# Design review: a minibinder for an S1 RNA-binding domain-containing protein

The target is an S1 RNA-binding domain-containing protein from Pseudomonadota; the sequence may represent just one domain.

Target sequence: MELFGEHCSHCSRRADEATRDVESWLKCEFMVDKVGQEFTGVVSSVTSFGLFVELDKVFIDGLIHVTALGDDYYHFDASKHRLLGERTNKSFRLGDSLKVQVVKVNLDDKKIDLALVGAEQKKKVVSKRFKRKQR

Starting binder, 72 residues: NHNPGETREEREERKRMKRILLLRFKYYVRFKRDKKKALEIYYQLRELYLKEGTRRAAIMIFIRKIIAERLN

The site follows a helical stretch of the target, where hydrophobic V22, W25, L26 and F30 lie among charged E23, K27 and E29. It extends to loop residue D33 and a patch formed by V58, F59 and I60. The binder faces it mainly with helices 1 and 3.

Nothing here is measured in a lab: structures and outcomes alike are computer predictions. Each round mutates the current lead, initially the starting binder. Residues are the binder's unless marked as the target's.

## 1. R19L/L23I/A58D

R19 rests against target A15 and A18, L23 grazes target V22, and A58 skims target K57, V58 and F59. For this mutant, predicted binding is greatly diminished, and no reliable pose emerges. Placing aspartate beside a partly hydrophobic patch may be costly, but the cause is unresolved.

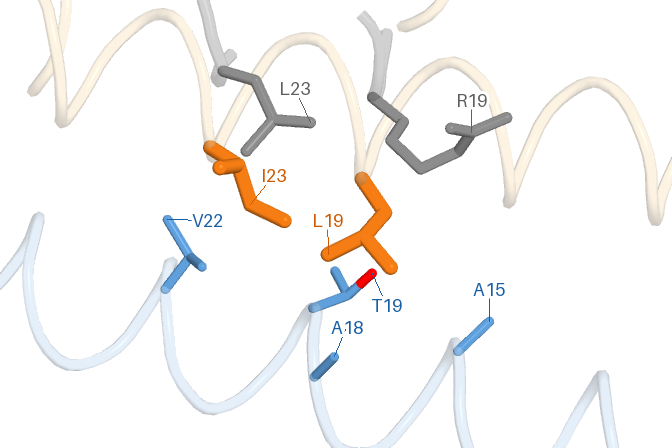
R19L and L23I near target A15, A18, T19 and V22, with old side chains gray, new ones orange and target residues blue. Throughout, dashed lines are the polar contacts of just the one model drawn; a bond that most other predictions lack is treated as absent in the text.

## 2. L22N/R30L/R70I

L22 packs against target T19, V22 and E23, R30 has no stable partner, and R70 forms a salt bridge and backbone hydrogen bond with target E29. L22N/R30L/R70I makes predicted binding much weaker. The model cannot place the binder confidently, perhaps because hydrophobic packing and a charge pair are removed together.

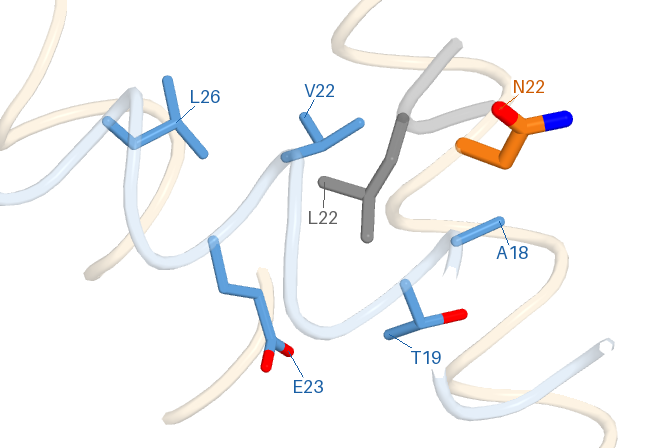
L22N overlaid on the earlier pose, near target T19, V22 and E23.

## 3. K26R/R55L/I66M

K26 lies against target W25, R55 pairs with target E54 and touches target F59, and I66 contacts target L26 and E29. The variant's predicted affinity decreases sharply, with no dependable pose. Leucine cannot keep the salt bridge, and flexible methionine may fit less snugly than isoleucine.

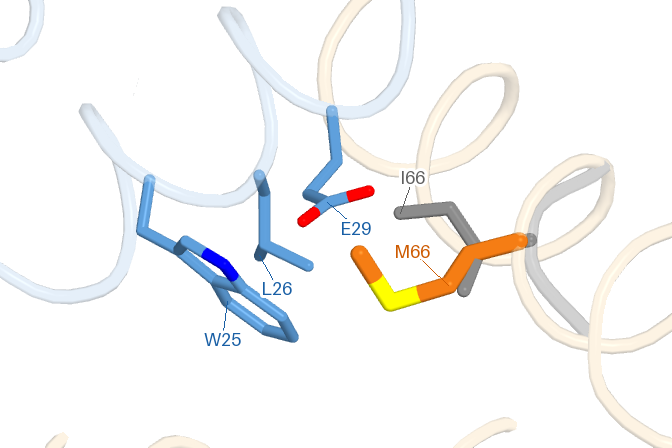
I66M overlaid on the earlier pose, near target W25, L26 and E29.

## 4. K37I/R64L/I67V

K37 is in helix 2, R64 and I67 are in helix 3, and none consistently touches the target. This binder is predicted to bind far more strongly and becomes the current lead.

The pose shifts. L64 meets target L26, V67 meets target L26, E29 and F30, and I37 stays out of contact. I59 gains target V58 and F59, M60 reaches target E23, and R55 loses its salt bridge. A more hydrophobic helix 3 plausibly settles better onto the target, though no mutation is tested alone.

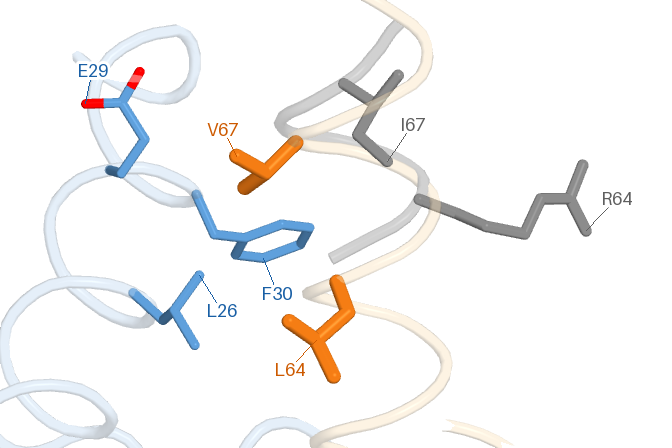
I67V and R64L near target L26, E29 and F30, with the old binder overlaid on the new pose.

## 5. L22E/R30V/R56E

In the new pose, L22 contacts target T19 and V22, R30 pairs with target D108, and R56 sits near like-charged target K27. If L22E/R30V/R56E goes ahead, the current lead is expected to remain by far the better binder. The variant has no trustworthy pose. Glutamate at 22 would bring charge against target V22 and near acidic target E23, a probable mismatch.

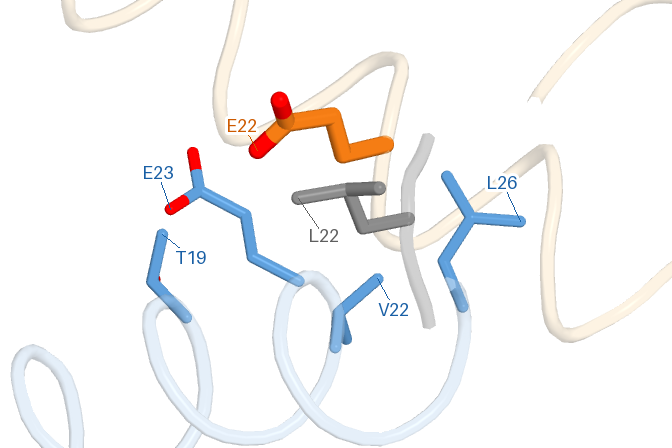
L22E near target T19, V22, E23 and L26.

## 6. F62N/I66L/R70Y

F62, I66 and R70 all pack against target F30. R70 also forms salt bridges with target E29 and D33 and hydrogen bonds to the backbone of target E29 and F30. Modelled binding of this mutant is heavily diminished. L66 retains its contact, while N62 and Y70 disengage, so the lost aromatic packing and polar network are the likelier causes.

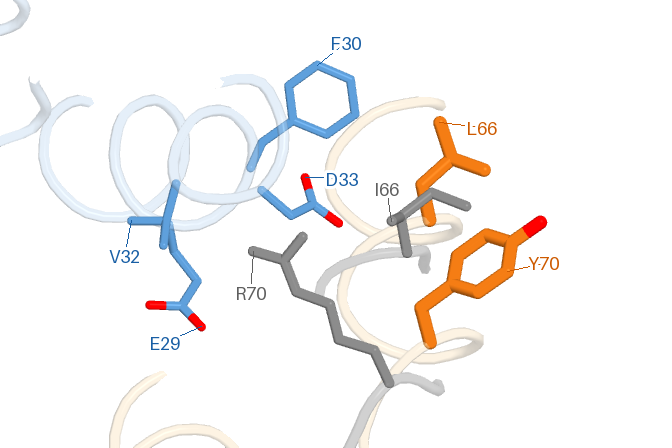
R70Y and I66L near target E29, F30 and D33.

## 7. K26Y/R55K/R70K

K26 contacts target V22 and W25, R55 leans on target F59, and R70 holds its polar network. These mutations make predicted binding essentially no different, and the lead stays. Y26 and K55 keep the same partners. K70 retains the salt bridge to target D33 and the backbone bond to target E29, suggesting that a long, positive side chain supplies much of what is needed.

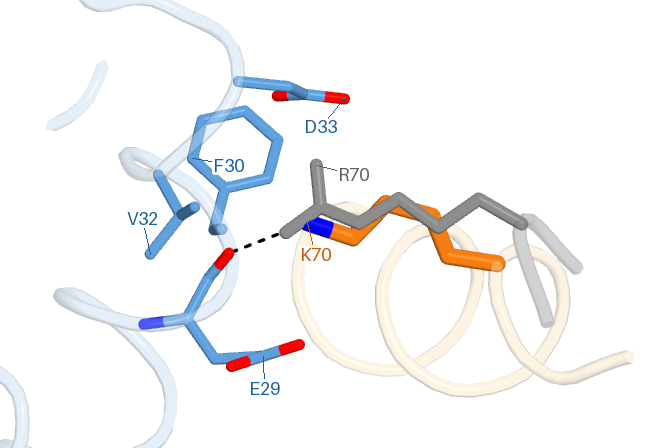
R70K near target E29, F30 and D33.

## 8. K15F/R56I/R70E

K15 pairs with target D16, R56 is near target K27, and R70 bridges target E29 and D33. The variant's computed affinity decreases steeply. F15 only brushes target D16, and I56 has no stable partner. E70 pairs with target K34 but sits close to acidic target D33, so the new salt bridge apparently cannot offset the losses.

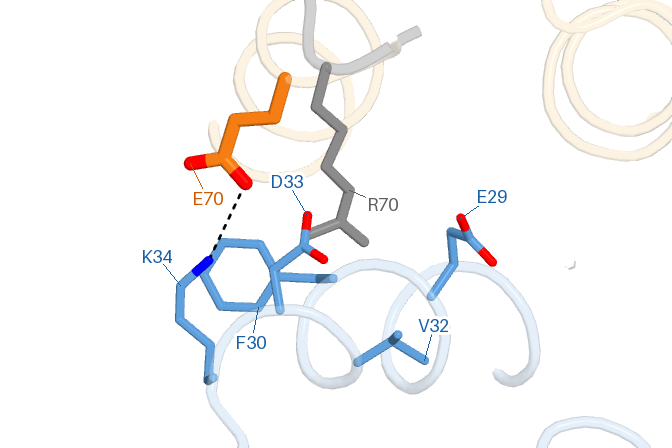
R70E near target E29, D33 and K34.

## 9. R19T/Y49H/V67R

R19 contacts target A15 and A18, Y49 in helix 2 hydrogen-bonds to target E23, and V67 packs against target L26, E29 and F30. This binder is predicted to bind about as strongly as the current lead, which stays.

The binder's T19 hydrogen-bonds to target T19 and the backbone of target A15, while H49 scarcely reaches target E23. R67 keeps target L26 and forms a salt bridge with target E29. Polar gains may balance the losses.

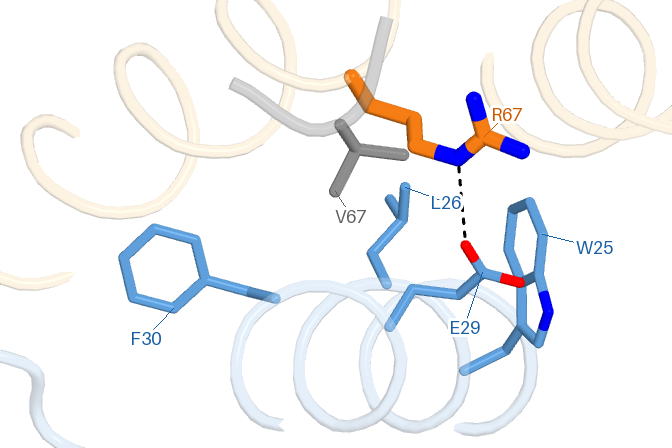
V67R near target L26, E29 and F30.

## 10. R19L/V29I/V67L

R19 lies on target A15 and A18, V29 on target W25, and V67 on target L26, E29 and F30. If these go ahead, the current lead is expected to be roughly matched, so it is kept. L19 contacts target A18 and T19, while I29 and L67 keep their partners, as expected of similar hydrophobic side chains. R19L looks tolerable, pointing to its companions in round 1.

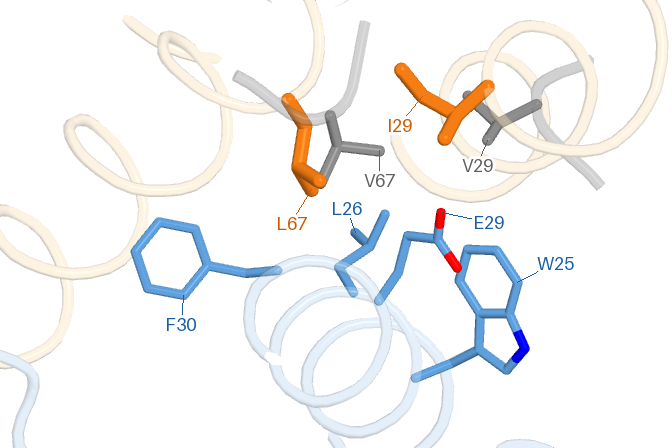
V67L and V29I near target W25, L26, E29 and F30.

## 11. K18R/L23V/R70E

K18 pairs with target E23, L23 contacts target V22, and R70 bridges target E29 and D33. For this mutant, predicted binding is diminished. R18 loses the salt bridge, the shorter V23 hardly reaches target V22, and E70 again faces target D33. Charge repulsion there is a likely contributor, as in round 8.

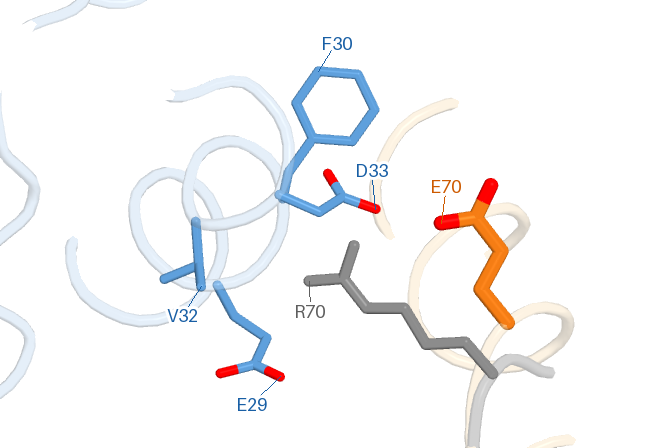
R70E near target E29, F30 and D33.

## 12. K18H/R19L/R55Y

K18 pairs with target E23, R19 touches target A15 and A18, and R55 rests on target F59. K18H/R19L/R55Y leaves modelled binding about the same, and the lead stands. H18 disengages, L19 keeps target A18, and Y55 keeps target F59. The K18 salt bridge seems dispensable, making its loss a poor explanation for round 11.

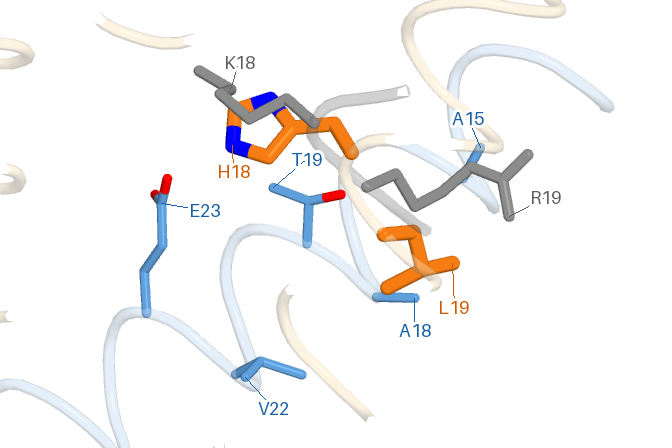
R19L and K18H near target A15, A18 and E23.

## 13. R55K/M60Q/F62L

R55 packs against target F59, M60 against target E23 and L26, and F62 against target F30. The variant's predicted affinity decreases greatly. K55 and Q60 make only glancing contacts, L62 loses target F30, and F25 leaves target L26. Since R55K is tolerated in round 7, suspicion falls on the polar glutamine and the missing aromatic ring.

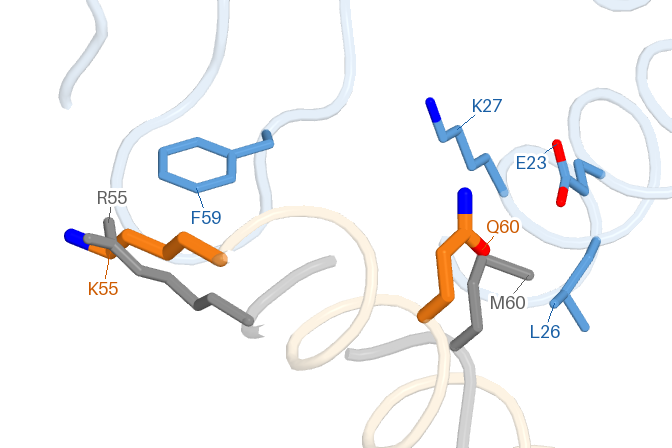
M60Q and R55K near target E23, L26, K27 and F59.

## 14. R30N/Y49E/L64R

R30 pairs with target D108, Y49 hydrogen-bonds to target E23, and L64 contacts target L26. This binder is predicted to bind far more weakly than the current lead, and its placement is uncertain. E49 could repel target E23, N30 cannot form a salt bridge, and R64 reverses part of round 4. Any could contribute.

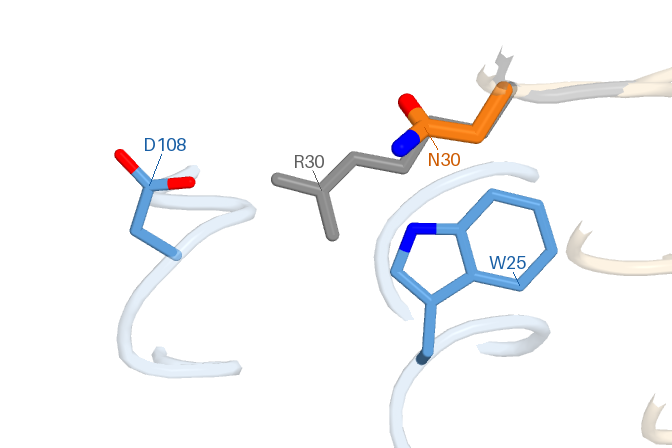
R30N overlaid on the earlier pose, near target W25 and D108.

## 15. I59T/F62Y/V67I

I59 contacts target V58 and F59, F62 meets target F30, and V67 lies against target L26, E29 and F30. If these go ahead, the current lead is expected to be outperformed, so the variant replaces it.

T59 keeps its packing and adds a hydrogen bond to the backbone of target K57. Y62 and I67 retain their partners, while M60, I63 and L64 leave target L26. Threonine's ability both to pack and to hydrogen-bond is a plausible benefit, though it is not isolated.

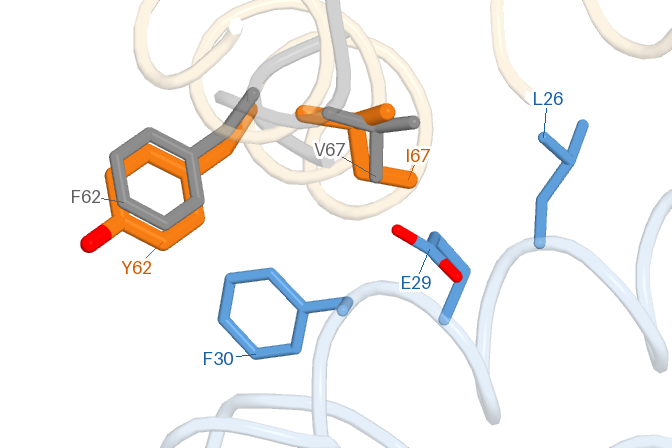
V67I and F62Y near target L26, E29 and F30.

## 16. R19Q/L22M/R56E

In this lead, R19 touches target A15, L22 touches target V22, and R56 pairs with target E54 while packing against target F59. For this mutant, computed binding is diminished. Q19 adds target A18, and M22 adds target E23 and L26, but E56 disengages and T59 loses its backbone bond. The lost polar contacts probably outweigh the extra packing.

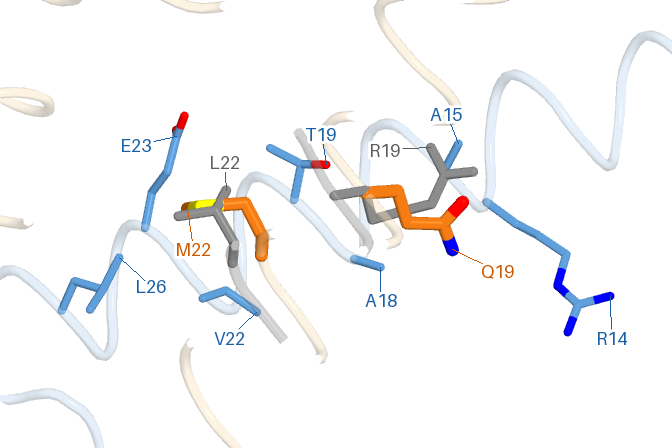
L22M and R19Q near target A15, A18, V22, E23 and L26.

## 17. K26W/I63V/R70L

K26 contacts target V22 and W25, I63 contacts target F30 and I60, and R70 bridges target E29 and D33. K26W/I63V/R70L makes predicted binding much weaker. W26 keeps only target W25, V63 keeps only target F30, and L70 just grazes target D33. Thinner packing and the lost positive charge likely both matter.

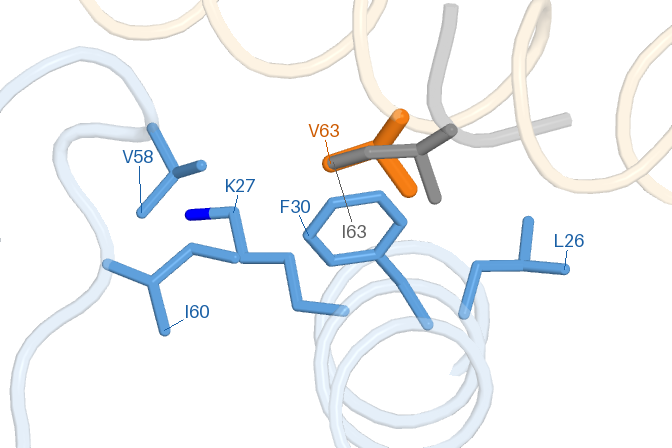
I63V near target L26, F30, V58 and I60.

## The best design and what the target wants

The round 15 design is best overall, with a confidently modelled interface and far stronger predicted binding than the start. It carries K37I/I59T/F62Y/R64L, with position 67 back to isoleucine.

Final sequence: NHNPGETREEREERKRMKRILLLRFKYYVRFKRDKKIALEIYYQLRELYLKEGTRRAATMIYILKIIAERLN

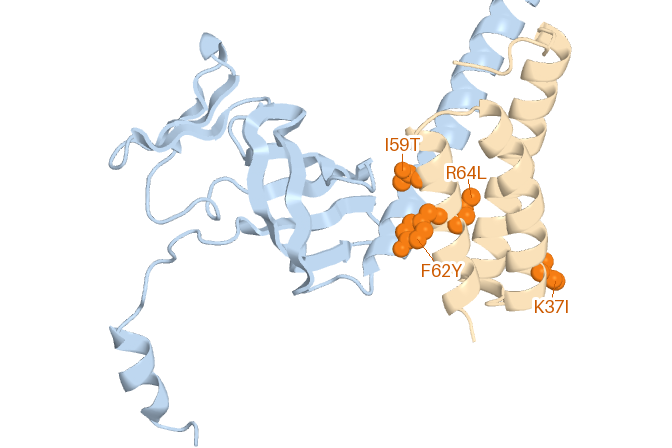
The final complex, with the target pale blue, the binder pale orange and side chains that differ from the start as orange spheres.

Because mutations come in groups, preferences at single positions remain inferences. The predictions favor a helix 3 that covers target F30 with an aromatic residue at 62 and hydrophobic residues at 63, 66 and 67, although 67 also tolerates arginine. They favor a long, positive side chain at 70, facing target E29 and D33. Threonine at 59 and arginine at 56 suit the region around target E54, K57 and F59. M60 is worth keeping, as are I37 and L64, though that pair lacks steady target contacts in the final model.

On helix 1, the predictions favor keeping L22 against target V22 and R30 beside target W25, since every variant replacing either fares worse. Positions 18, 19, 26 and 55 accept some variety. The changes to avoid are acidic residues at 49, 56 or 70, neutral ones at 70, polar ones at 22 or 60, and loss of the ring at 62.